Student: The target is the flagellar biosynthesis regulator FlaF from Thiobacillus sp.

Target sequence: MSAQNSTGQARHRVHPYEGMISEVAQLDNIAIRLLKVQQQWNDPNRVSQLADVLAASREVWHGIQTALAENALAVPLEVQHNLLILSVYADGKISACEAEPSTEGVGSLAALTRTLAGSLKEWRVAA

Starting minibinder: MSKEEMVEEMKEMIEEAEEKAKDKEKTKYIIPFLKFFFKLVKAGDEDDAEFFYYLFKRVYKSL

In silico complex, binder last:
């Protein structure tokens, strides 16, 4: 019998970096939302929409930090260290956008977010 | 150091890293991460560019 019976074992399709899959999808969504806020800067709902997406951004970065602390992402130690340093930088950018919203700051955060999502996807595919 | 100088140096370092990389794990993770910071340096303002350049150099040393 070469095939394993999957009764009660369907959960075995979960892989070590499963915790980052959700964060990558959220990073893509967040980048789109940030770009929309940037493009619609004079929208009456801008203040609430920006606050919502910044809160979501902070939660995703917290999830990334947790995944790194649990060693759930099988990447070299130097990549882990730089992701942690980047998370502190991202937190600072989020705080700056909260304190002094600007199209430039929101755009910078969107670029960071989108570029990280793309890099994480490349690492997963290459694995 | 100017942003243009940082970009030129980083481009050359990436090309060198791609030519010299023998370890599949480094090629799979490190080089794409170098390119990630290179994109951020090009997209960022001068203050952000210096920060990403610092992170780039840190990662490059791990090769």
């Amino acid at each position: 019998m070469s095939a394993q019976n999957s009764t009660g074992q369907a959960r075995h399709r979960v892989h070590p970096y499963e915790g980052m899959i959700s964060e990558v999808a959220q990073l893509d969504n967040i980048a789109i939302r940030l770009l929309k806020v940037q493009q619609q800067w004079n929208d009456p709902n801008r203040v609430s929409q920006l606050a919502d997406v910044l809160a979501a951004s902070r939660e995703v970065w917290h999830g990334i930090q947790t995944a790194l602390a649990e060693n759930a992402l099988a990447v070299p130690l130097e990549v882990q260290h730089n992701l942690l340093i980047l998370s502190v930088y991202a937190d600072g950018k989020i705080s700056a956008c909260e304190a002094e919203p600007s199209t430039e700051g929101v755009g910078s955060l969107a670029a960071l977010t989108r570029t990280l999502a793309g890099s994480l996807k490349e690492w997963r595919v290459a694995a | 150091m100017s942003k243009e100088e940082m970009v030129e140096e980083m481009k050359e370092m990436i090309e060198e890293a791609e030519e010299k990389a023998k370890d599949k794990e480094k090629t799979k993770y490190i080089i794409p991460f170098l390119k990630f910071f290179f994109k951020l340096v090009k997209a960022g303002d001068e203050d952000d560019a210096e920060f990403f350049y610092y992170l780039f150099k840190r990662v490059y040393k791990s090769l």

Tutor: All structures and binding changes here are computed predictions, not laboratory measurements.

Student: What do the binder edits K28→I, I30→Y, F51→I and R58→N do?

Tutor: Predicted affinity is about the same, so the starting design remains the template, the one we build on. Originally, K28 and I30 in helix 2 touch the target's C-terminus and P76, respectively. In helix 3, F51 lies against target I85 and Y89, and R58 hydrogen-bonds to target N82. The mutant cannot be placed reliably, so its contacts are unknown.

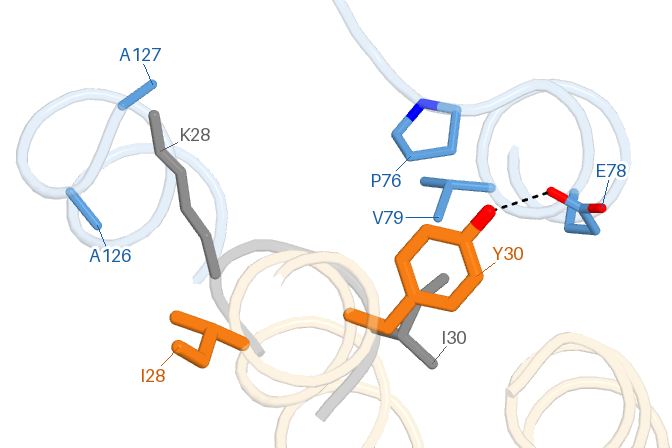
I30→Y and K28→I, with old side chains gray, new ones orange, and target residues including P76, A126 and A127 blue. These views use one predicted model apiece and draw its polar contacts as dashes; the discussion ignores those that don't recur across predictions.

Student: What about G44→Q?

Tutor: This mutant is predicted to bind better and becomes the template. The loop glycine has no steady partner, whereas glutamine hydrogen-bonds to both the backbone and side chain of target S108. Its length and amide group probably let it anchor the loop.

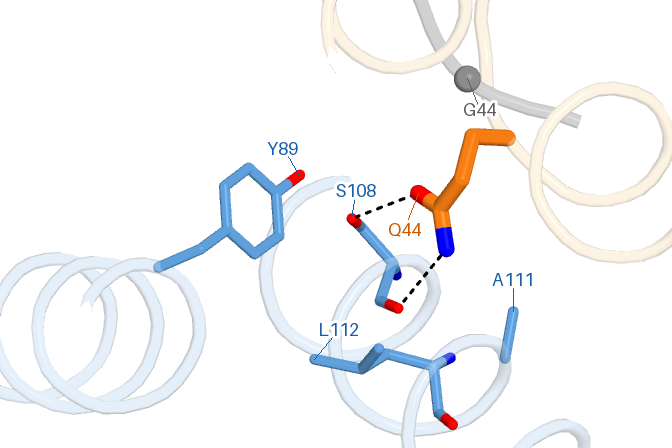
G44→Q with target Y89, S108, A111 and L112.

Student: And P32→W with F36→L?

Tutor: Predicted affinity rises, and both helix 2 edits are kept. P32 touches only target W123; tryptophan also reaches L120 and S119, hydrogen-bonding to the latter's backbone. Leucine at 36 keeps target T115 and L116 but gives up L86, S119 and W123. The tryptophan may take over that space, and losing proline may steady the helix, but neither edit is isolated.

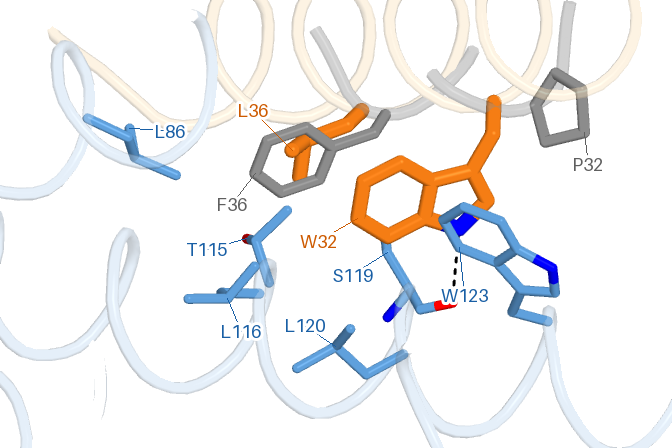
F36→L and P32→W with target T115, L116, S119, L120 and W123.

Student: How do Y29→K, Q44→R and F51→V fare?

Tutor: They are predicted to impair binding severely and are dropped. In the template, Y29 in helix 2 nestles among target P16, P76, V79 and W123, Q44 bonds to target S108, and F51 meets target Y89. Losing two rings and the amide plausibly hurts, but there is no trustworthy model of the mutant's contacts.

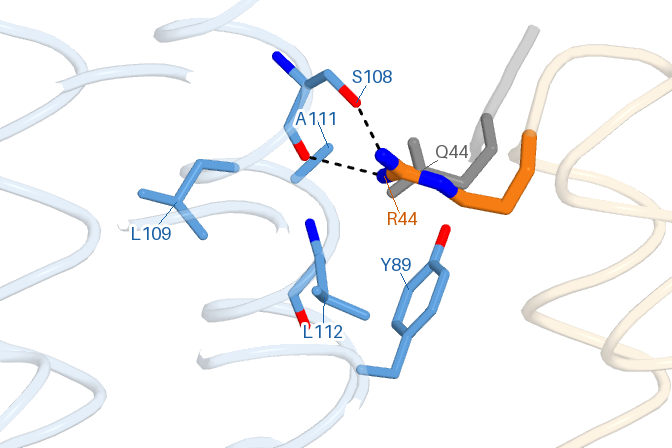
Q44→R with target Y89, S108, L109 and L112.

Student: What follows from K24→D, I30→L and F37→Y?

Tutor: The mutant is a better predicted binder, and all three carry forward. In helix 2, F37 has no stable contact, while tyrosine hydrogen-bonds to target N82 and rests against L86. Binder L30 only grazes target E78, and loop position 24 stays off the interface. The added hydroxyl is an appealing explanation, though its share is uncertain.

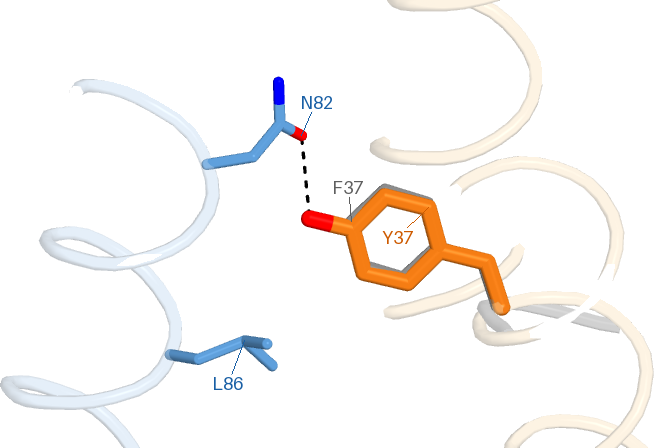
F37→Y with target N82 and L86.

Student: And E25→M with F52→Y?

Tutor: Predicted affinity hardly moves, so the template stands. Position 25 in helix 2 loses a faint contact with target R13. Either ring at 52, in helix 3, leans on target Y89, and the hydroxyl finds no evident partner.

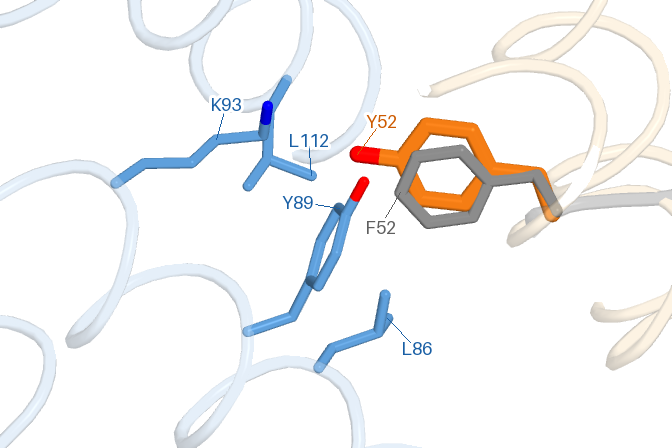
F52→Y with target L86, Y89, K93 and L112.

Student: What happens with E25→D, W32→I and F33→Q?

Tutor: Predicted affinity falls sharply, and none is kept. Isoleucine at 32 still meets target S119 and W123 and adds E122, but loses L120 and the backbone hydrogen bond, having no side-chain donor. Its neighbor at 33 trades target V79 and L83 for W123, while 25 loses its brush with target R13. Poorer nonpolar packing and the missing bond may both matter.

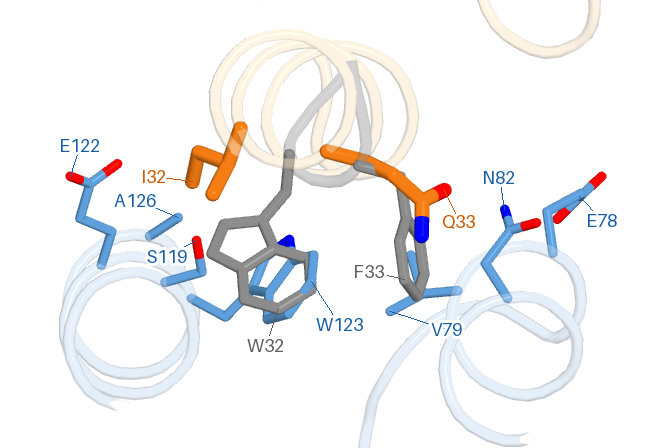
W32→I and F33→Q with target V79, N82, S119, E122 and W123.

Student: What about F38→R alone?

Tutor: It is predicted to bind about as well and is not adopted. Although position 38 lies in helix 2, neither side chain engages the target.

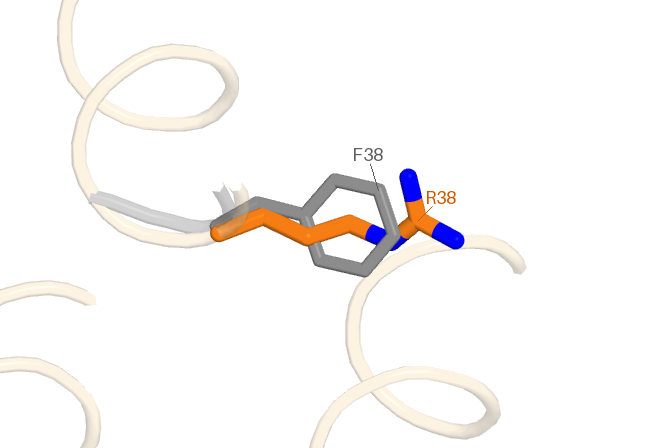
F38→R, with no target residue close enough to draw.

Student: How about L30→I, L40→F and F52→Y?

Tutor: This is a poorer predicted binder, so the template stays. L40 in helix 2 touches target L112 and T115, and phenylalanine adds L86 and L116. Position 30 loses its light touch on target E78, while 52 keeps target Y89. These contacts don't readily explain the decline, though the larger ring at 40 might fit awkwardly.

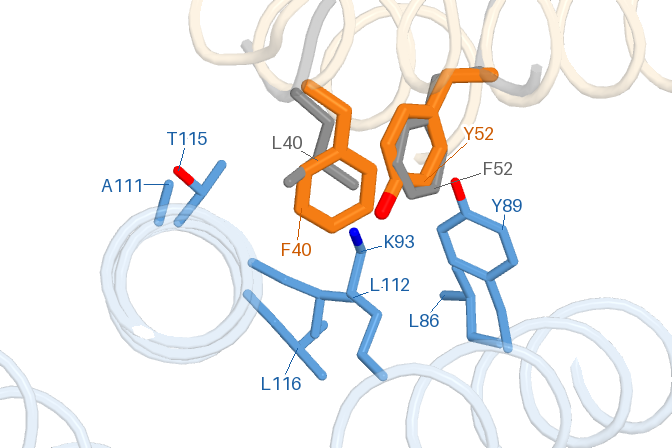
L40→F and F52→Y with target L86, Y89, L112, T115 and L116.

Student: And K28→R, Y29→F and L55→K?

Tutor: Predicted binding is essentially unchanged, as is the template. Position 28 still meets target W123, and 55, in helix 3, target I85. Without its hydroxyl, the ring at 29 loses a hydrogen bond to the backbone of target H15 but keeps most nonpolar neighbors, suggesting that bond is dispensable.

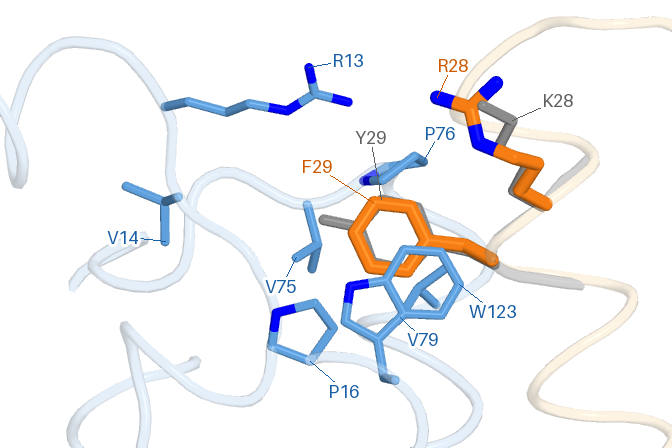
Y29→F and K28→R with target P16, V75, P76, V79 and W123.

Student: What does K39→R do?

Tutor: Predicted affinity holds level, and the edit is set aside. From helix 2, either positive side chain hydrogen-bonds to target S119 and forms a salt bridge with E122. Losing lysine's contact with target T115 seems to cost little.

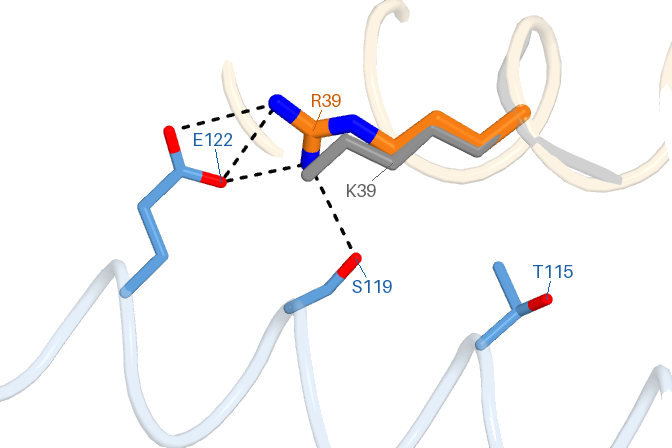
K39→R with target T115, S119 and E122.

Student: What about Y29→N, F33→S, K39→R and V59→K?

Tutor: Together they are predicted to improve binding, giving a new template. N29 exchanges tyrosine's broad packing for contacts with target P76 and E78 and a hydrogen bond to W123. Where F33 lies against target V79, N82 and L83, serine hydrogen-bonds to E78 and N82. In helix 3, V59 merely skims target N82, whereas lysine forms a salt bridge with E78. R39 keeps its bonds to target S119 and E122. Matching the polar patch at E78 and N82 probably helps, but the credit belongs to the set.

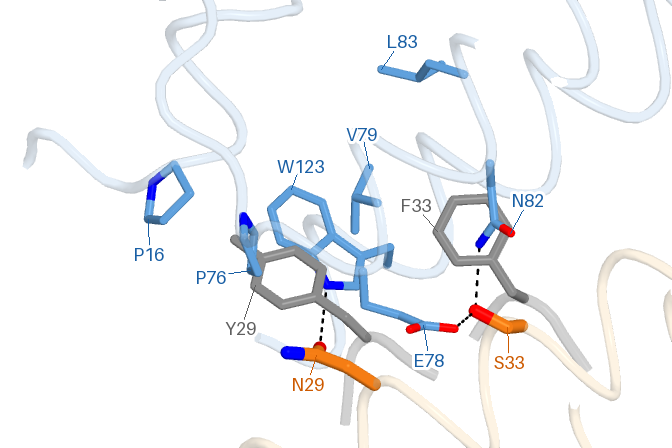
Y29→N and F33→S with target P76, E78, V79, N82 and W123.

Student: And F51→Y, F52→L and K59→V?

Tutor: The mutant is predicted to bind worse and is discarded. Positions 51 and 52 both retain target Y89 but lose I85 and L86, respectively, and valine cannot form the salt bridge to target E78. Reduced packing, the missing charge or both could be responsible.

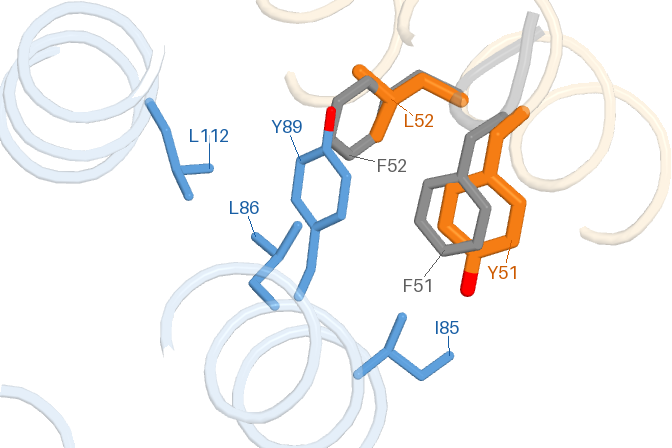
F52→L and F51→Y with target I85, L86, Y89 and L112.

Student: How does M6→L fare?

Tutor: It makes no appreciable difference to predicted affinity, so methionine stays. Both residues sit in helix 1 without a lasting target contact.

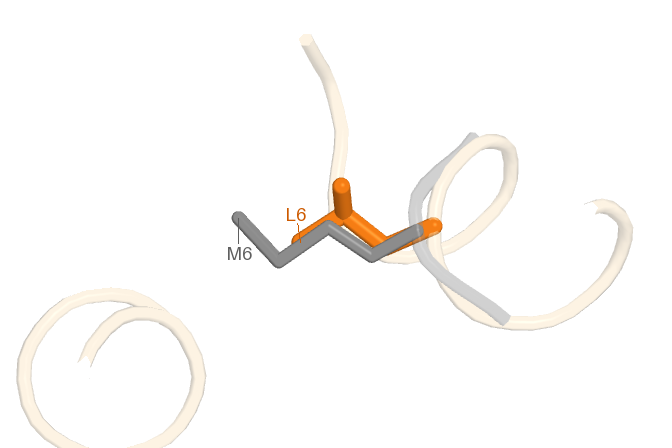
M6→L, with no target residue near enough to show.

Student: What comes of S33→D, F52→H and L55→F?

Tutor: The result is a far poorer predicted binder, and the template is retained. Aspartate at 33 still bonds to target N82 but loses E78, perhaps because like charges repel. Histidine at 52 keeps target Y89 but loses L86. Phenylalanine at 55 meets target I85 more fully than leucine does, apparently without compensating.

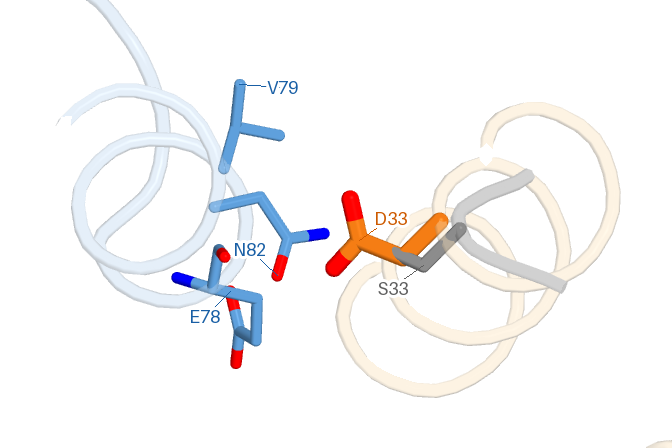
S33→D with target E78, V79 and N82.

Student: And L30→F, S33→Y and D48→N?

Tutor: This mutant is predicted to bind much worse and is not kept. Tyrosine at 33 bonds to the backbone of target V79 but forfeits serine's hydrogen bonds to E78 and N82. In helix 3, neutral N48 hydrogen-bonds to target Y89 and K93 but lacks aspartate's salt bridge to K93. Position 30 no longer grazes target E78. The lost polar pairings are plausible causes, though they cannot be separated.

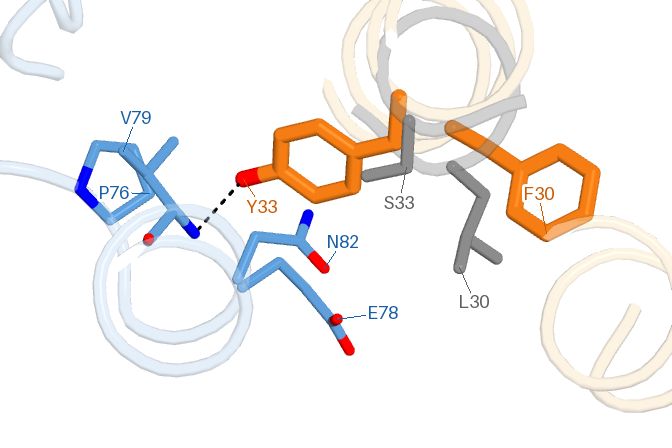
S33→Y and L30→F with target P76, E78, V79 and N82.

Student: Which design comes out best overall?

Tutor: The current template, which is predicted to bind far better than the start, with a confidently modelled interface. It carries K24→D, Y29→N, I30→L, P32→W, F33→S, F36→L, F37→Y, K39→R, G44→Q and V59→K.

Its sequence: MSKEEMVEEMKEMIEEAEEKAKDDEKTKNLIWSLKLYFRLVKAQDEDDAEFFYYLFKRKYKSL

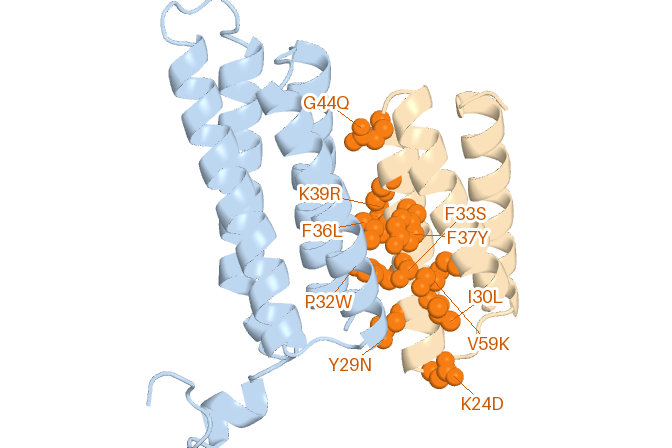
The final complex, with the target pale blue, the binder pale orange and side chains that differ from the start as orange spheres.

Student: So what does this target want from a binder?

Tutor: The predictions favor nonpolar packing from helices 2 and 3, bordered by matched polar groups. Tryptophan at 32 covers target V79, L120 and W123 and bonds to the S119 backbone. Leucines at 36 and 40 gather around target L86, and aromatic rings at 51 and 52 meet target Y89.

Among polar positions, they favor glutamine at 44 for target S108, the only gain traced to a single edit. They also favor an acid at 48 for target K93, and positive side chains at 39 and 59 for target E122 and E78. Neutral hydrogen bonders complete the pattern: asparagine at 29 for target W123, serine at 33 for target E78 and N82, and tyrosine at 37 for target N82.

They disfavor mutants that shrink 32 or 52, enlarge 40, put aspartate or tyrosine at 33, or remove the charge at 48 or 59. Each of those warnings comes from combined edits, so the blame on any one position is tentative.